Designing a minibinder against carbon monoxide dehydrogenase

The target is carbon monoxide dehydrogenase from Ktedonobacteria, possibly a single domain of it. Its site is a surface where several loops meet strands and helical segments.

Target sequence: MKFNGTYKFHAPSQRVFEAILNPAVLKQCIPGCEAVEYADENHLKVTLSLPVPGLKGTYTALLNIVQRQAPNLLVLQLQRQGRGGSIDATAQITLADEPDGALLSYDANAEMSGPIAVANNPVGQGVAKNSLSTFFKNLEKVLAA

Starting binder, 63 residues: PDFGDIEELARILELVENGDYEDEEVKELHKALNKYFGKNLTDEEFKELVKIIYHFELIFQDD

Here is the predicted structure of the unmutated complex.
């Protein structure tokens, strides 16, 4: 599953870059997020309690910061395996300054294998895009405060 | 009913794959997902979402 896009922020790239790596900001921007903390300098542990019916309890995800070049480049990876299959997701995020803010560009790929591969369809892609849109809107609000 | 229980999700998935959308718990989950997504999901969209939710639960459950 591949998706890409852009989002325009009304803050300079340095502020956007710092916000994306700030646990307190991520907690505010990720829907259902209960905690974000660094497990080490390159790993973020995210704890979620999603408001989606059928998703029960608390989930943890470990985000690997594969590359960071402040304020212009961030590469993130999520790998998880379980009874429902495997997910290997990578996102490349670039930021460029513009006269009145910063343009974020993202290019993401989620490799799914086993039972979860059923998510590789228009319904699954719509859920992913909607989740990203929500995150960026929340981030813009935090940066505008 | 608790729709987040993996056993309950498995039962609901089996029902919808057999074409049983009249079950009380199936209707409750369909209504809850409609509310969450802000639209009336078709039976096919609903079935695909239940599949995704079920396998997502199996991946991200704590050990």
């Amino acid at each position: 599953m591949k998706f890409n896009g852009t989002y325009k922020f009304h803050a300079p790239s340095q502020r956007v870059f710092e916000a994306i790596l700030n646990p307190a900001v991520l907690k505010q921007c990720i829907p259902g997020c209960e905690a974000v903390e660094y497990a080490d300098e390159n790993h973020l542990k995210v704890t979620l309690s999603l408001p989606v019916p059928g998703l029960k309890g608390t989930y943890t995800a470990l985000l690997n910061i594969v590359q960071r070049q402040a304020p212009n480049l961030l590469v993130l990876q999520l790998q998880r395996q379980g009874r429902g299959g495997s997910i290997d997701a990578t996102a490349q995020i670039t930021l460029a300054d513009e006269p009145d803010g910063a343009l974020l560009s993202y290019d993401a790929n989620a490799e799914m294998s086993g039972p979860i591969a059923v998510a590789n369809n228009p319904v699954g892609q719509g859920v992913a895009k909607n989740s990203l849109s929500t995150f960026f809107k929340n981030l813009e609000k935090v940066l505008a405060a | 009913p608790d729709f987040g229980d993996i056993e309950e999700l498995a039962r609901i998935l089996e029902l919808v794959e057999n074409g049983d959308y009249e079950d009380e718990e199936v209707k409750e989950l369909h209504k809850a997902l409609n509310k969450y997504f802000g639209k009336n999901l078709t039976d096919e969209e609903f079935k695909e979402l239940v599949k995704i939710i079920y396998h997502f639960e199996l991946i991200f459950q704590d050990d």

Nothing here is measured; structures and outcomes alike are computed predictions. Each step alters the best design so far, called the parent.

1. Problem: What is I59T likely to do to binding? Solution: Likely nothing. With either isoleucine or threonine at this helix 3 position, the binder cannot be placed reliably on the target. The starting design remains the parent.

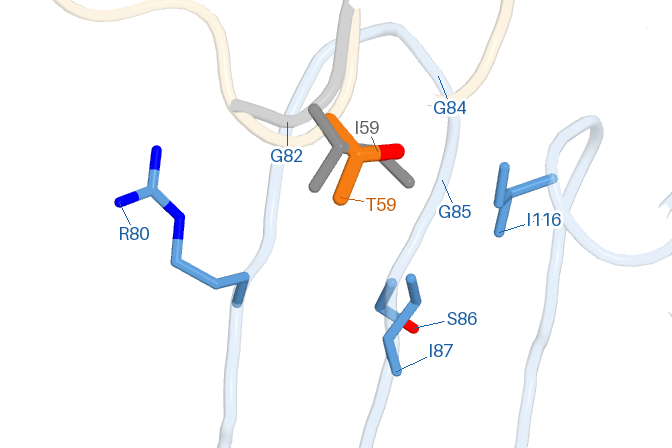
I59T near target Arg80, Ile87 and Ile116, with the old side chain gray, the new one orange and target residues blue. Each close-up shows one of several predicted models, with close polar atoms joined by dashes; only those that persist from model to model count as bonds in the text.

2. Problem: Consider G4D with N40D. Worth it? Solution: Not for binding; no change is expected. Both put negative charge into binder loops, but the placement stays uncertain, and neither is kept.

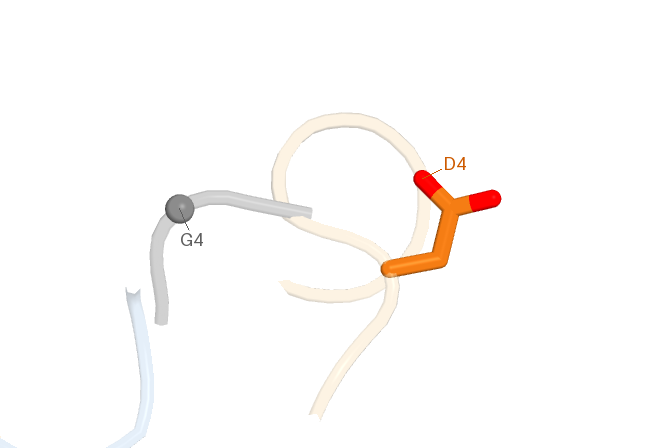
G4D, with the old binder laid onto the new pose and no target residue close enough to draw.

3. Problem: How would you characterise the outcome of A32M? Solution: Unchanged predicted binding. A longer hydrophobic side chain on helix 2 still yields no trustworthy interface, so the parent stands.

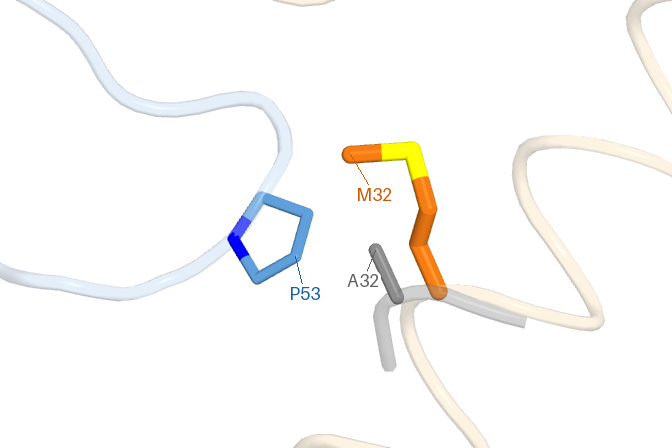
A32M beside target Pro53.

4. Problem: E57K would impair recognition of the target. True? Solution: Not true; recognition is predicted to improve. The binder now takes a definite position, with Lys57 on its helix 3 hydrogen bonding to target Tyr59. Reversing the charge plausibly suits a site bearing lysine and offering backbone carbonyls, or the new bond itself may matter. This becomes the parent.

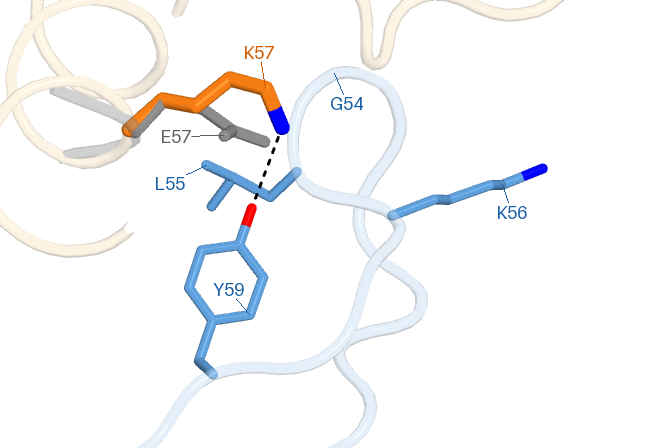
E57K with target Gly54, Leu55, Lys56 and Tyr59.

5. Problem: What are I59Q and D62E likely to do to binding? Solution: Likely nothing. Binder Ile59 lies against target Arg80, Gly84, Gly85, Ile87 and Ile116; glutamine shifts toward target Pro115 and bonds to the Ile116 backbone. In the binder's tail, Glu62 trades contact with target Arg83 for a salt bridge to Arg80 and a bond to Thr60. Binder Lys57 loses its hydrogen bond, so gains and losses may cancel. The parent stays.

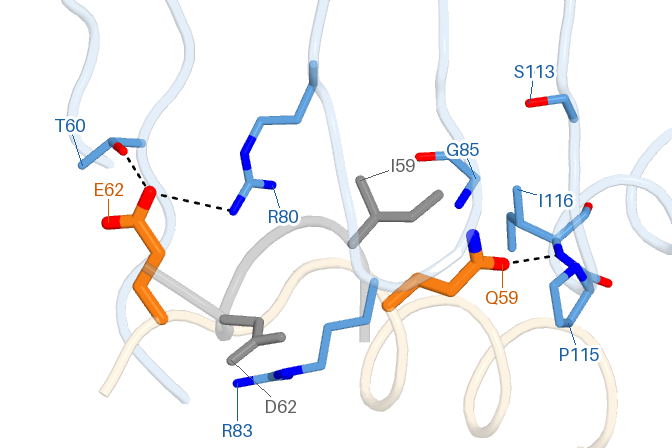
I59Q and D62E among target Thr60, Arg80, Arg83, Pro115 and Ile116.

6. Problem: Are E48Q and I52V worth making? Solution: Probably, yes; a gain in binding is predicted. On helix 3, residue 48 gives up its hydrogen bond to target Asn121, while the smaller Val52 meets target Val118 as well as Ala119. Binder Lys57 also reaches target Leu55. The helix may be seating better, though neither substitution can be credited alone. Both are kept.

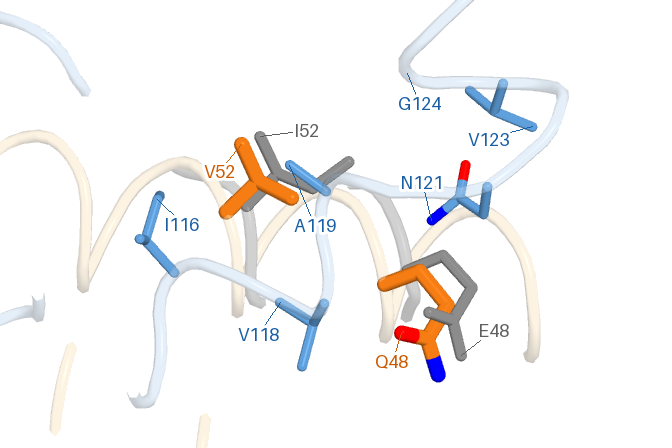
I52V and E48Q facing target Val118, Ala119 and Asn121.

7. Problem: What is the binding outcome of F3A, K51M, I53M and I59Y? Solution: Impaired binding is predicted. Ala3, in the binder's opening loop, loses a glancing touch on target Gly54, and the helix 3 methionines keep their predecessors' partners. Binder Tyr59 exchanges target Gly84 for Ser86, while binder Phe60 loses target Ile87. Crowding by the new ring is one possible cause. All are dropped.

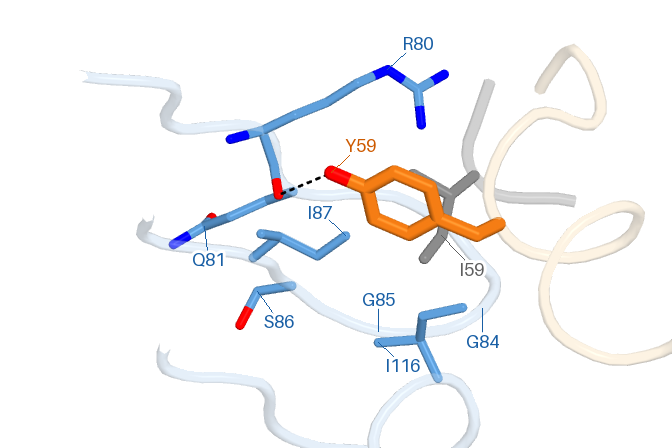
I59Y near target Arg80, Gly84, Ser86 and Ile87.

8. Problem: F56W would impair recognition. True? Solution: True, according to the prediction. Phe56 on binder helix 3 nestles against target Leu50, Leu55 and Tyr59, whereas tryptophan loses Leu50. The larger ring probably fits this hydrophobic patch less deeply. Phenylalanine stays.

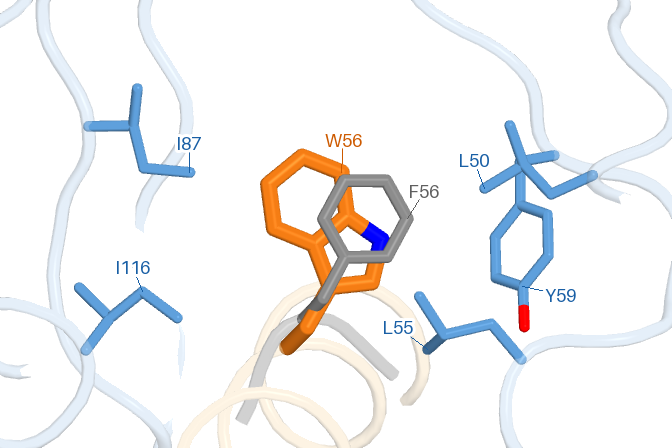
F56W against target Leu50, Leu55 and Tyr59.

9. Problem: What are K57L and I59F likely to do to binding? Solution: Likely diminish it greatly. The binder no longer has a dependable placement. Its Lys57 bonds to target Tyr59 and the Lys56 backbone in the parent, which a leucine side chain cannot do, and a ring at binder position 59 may crowd the target's Gly84 loop. Either could be responsible, and both are discarded.

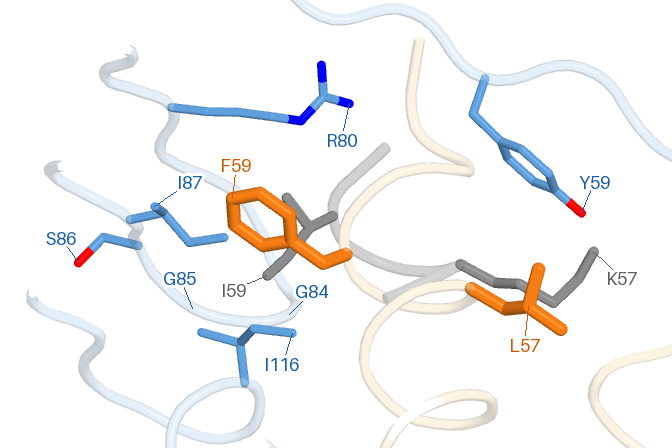
I59F and K57L with target Tyr59, Arg80, Gly84 and Ile87.

10. Problem: Consider G4D with A32L. Worth it? Solution: Probably, yes; stronger binding is predicted. Binder Gly4 only grazes the target, but Asp4 hydrogen bonds to the backbone of target Gly54, Leu55 and Lys56. A carboxylate suits exposed backbone amides, and unlike in step 2, the parent is already docked, which may let it help. Leu32 on helix 2 keeps alanine's contact with target Pro53 and could also contribute. Both carry forward.

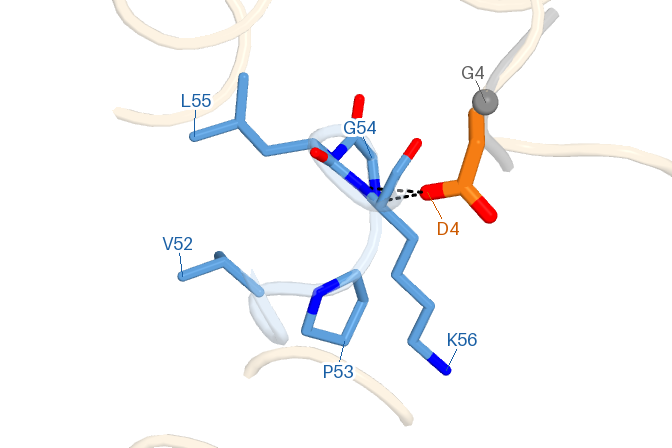
G4D beside the target loop from Val52 to Lys56.

11. Problem: How would you characterise Y36H, H55Y, I59T and D62Y together? Solution: Improved predicted binding. His36 on helix 2 retains target Pro51, Val52 and Pro53. On helix 3, Tyr55 keeps target Pro115 and Ile116 but leaves Gly84, and Thr59 touches less than isoleucine does. Where binder Asp62 merely brushes target Arg80, Tyr62 lies against target Arg83 and pairs backbones with it. Binder Leu58 also gains backbone bonds to target Arg83 and Gly84. This pairing may explain the gain, which belongs to the whole set. All are kept.

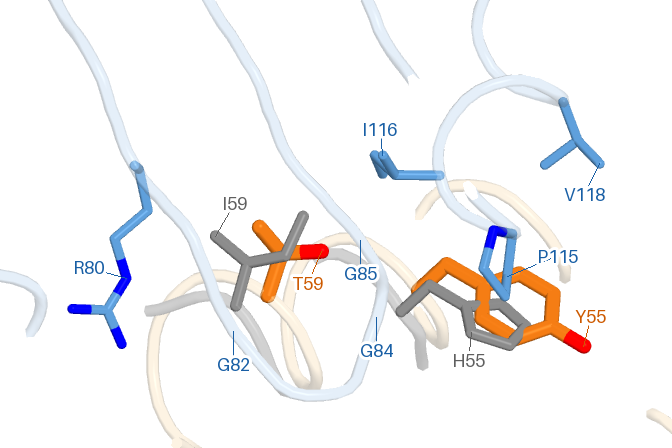
I59T and H55Y near target Arg80, Gly84, Pro115 and Ile116.

12. Problem: L9R, F37L, E45D and V52A would impair recognition. True? Solution: True, and the predicted loss is large. Arg9 on helix 1 still meets target Gly54, and binder Ala52 still meets target Ala119. However, Leu37 on helix 2 loses target Val52 and Val127, and Asp45 on helix 3 loses target Val123. Some backbone pairing with the target's Arg83 loop also goes. Shrinking several side chains together may loosen the fit. The parent stands.

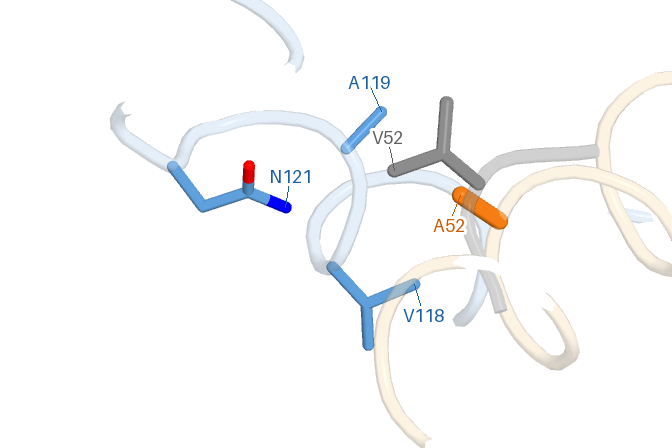
V52A facing target Val118, Ala119 and Asn121.

13. Problem: What are V52I and Y62D likely to do to binding? Solution: Likely diminish it. Both restore starting residues. Binder Ile52 adds contact with target Val123. Binder Asp62 abandons target Arg83 for a salt bridge to Arg80, while binder Asp63 loses its own bridge there. The tail thus seems to sacrifice backbone pairing for no net gain, though the bulkier residue 52 may share the blame. Neither is kept.

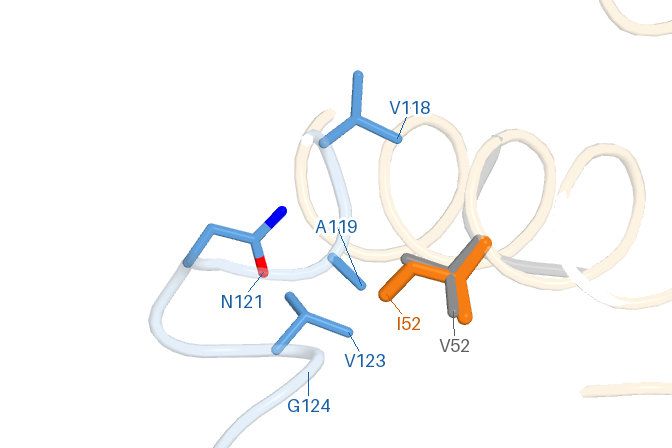
V52I near target Val118, Ala119 and Val123.

14. Problem: Is L29Y worth making? Solution: Probably, yes; binding is predicted to rise. Leu29 on binder helix 2 scarcely reaches target Pro53, whereas tyrosine rests on that proline and hydrogen bonds to its backbone. An aromatic ring tipped with a hydroxyl can do both jobs, which likely explains the gain. Binder Gln48 also engages target Asn121 and Val123. This is the new parent.

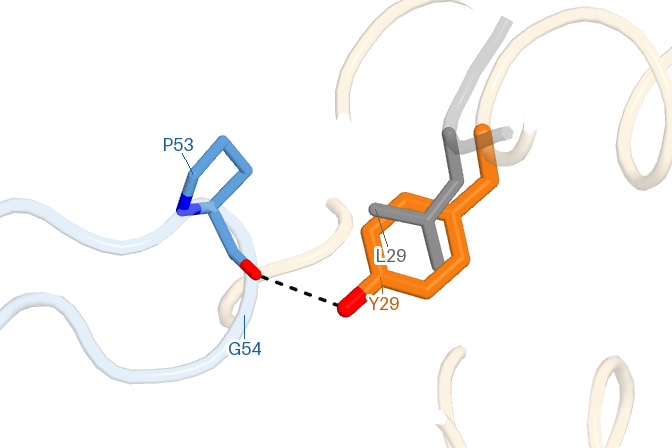
L29Y beside target Pro53 and Gly54.

15. Problem: What is the binding outcome of F60G? Solution: Severely impaired binding is predicted. Phe60 on binder helix 3 sits among target Tyr59, Leu78, Arg80 and Ile87, while glycine offers only a backbone bond to target Gln81. New hydrogen bonds nearby apparently cannot replace the ring's packing, and glycine may also weaken the helix. Phenylalanine stays.

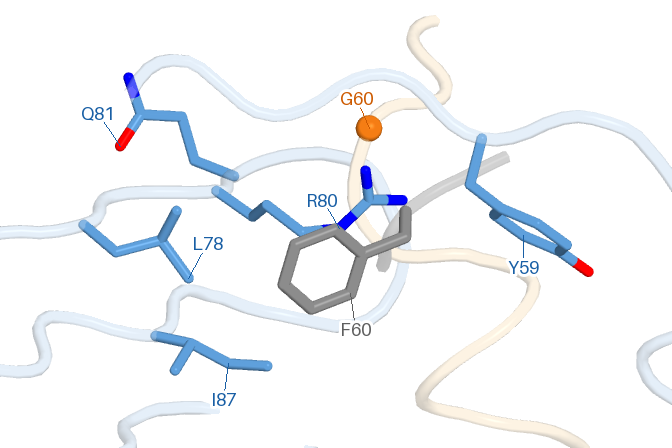
F60G among target Tyr59, Leu78, Arg80, Gln81 and Ile87.

16. Problem: F3V, D4E, L32E and F37D would impair recognition. True? Solution: Not true; recognition is expected to hold steady. Binder Glu4 preserves aspartate's bonds to the target backbone, and binder Val3 and Glu32 firm up faint contacts with target Gly54 and Pro53, respectively. Binder Asp37 loses target Val52, so that contact seems dispensable or compensated, which cautions against blaming position 37 alone in step 12. The parent is retained.

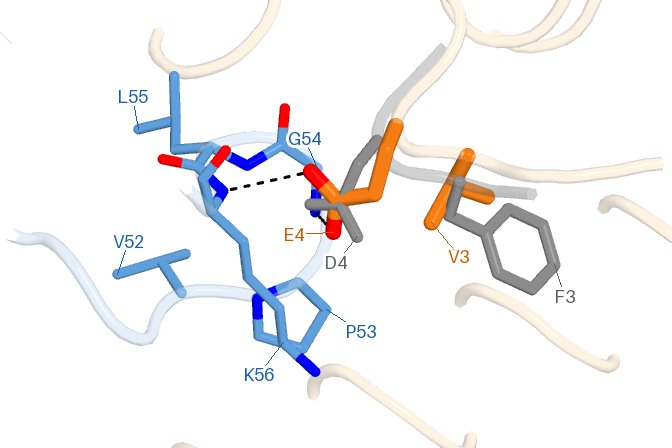
D4E and F3V beside the target loop from Val52 to Lys56.

The best design comes from step 14 and is predicted to bind far better than the start, with a confidently modelled interface. It carries G4D, L29Y, A32L, Y36H, E48Q, I52V, H55Y, E57K, I59T and D62Y.

Final sequence: PDFDDIEELARILELVENGDYEDEEVKEYHKLLNKHFGKNLTDEEFKQLVKVIYYFKLTFQYD

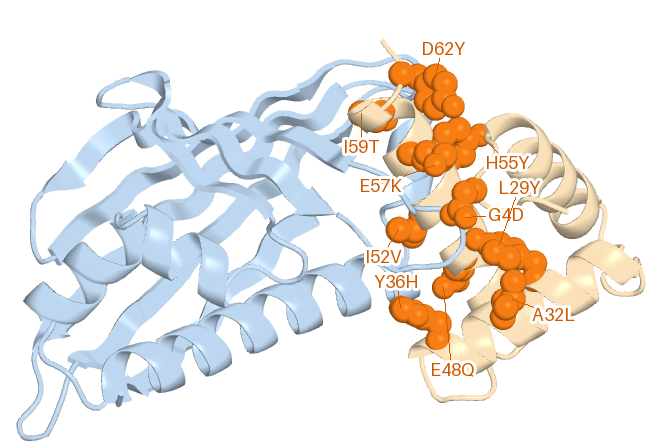
The final complex, with the target pale blue, the binder pale orange and side chains that differ from the start as orange spheres.

So what does this target want? The predictions favor an interface built on binder helix 3, with Phe56 against target Leu50, Leu55 and Tyr59, and Phe60 against target Tyr59, Leu78, Arg80 and Ile87. They also favor hydrogen bond donors beside the target's Pro53 loop: lysine at binder position 57 and tyrosine at 29. Each of these choices is supported by a single substitution.

On the weaker evidence of grouped substitutions, the predictions favor an acidic residue at binder position 4, valine at 52, and tyrosine at 62, whose backbone pairs with target Arg83. Binder position 59 accepts isoleucine, glutamine or threonine, while aromatic rings there appear only in designs predicted to bind less well. The predictions argue against enlarging binder Phe56, stripping away the Phe60 ring, or trimming several contact side chains at once.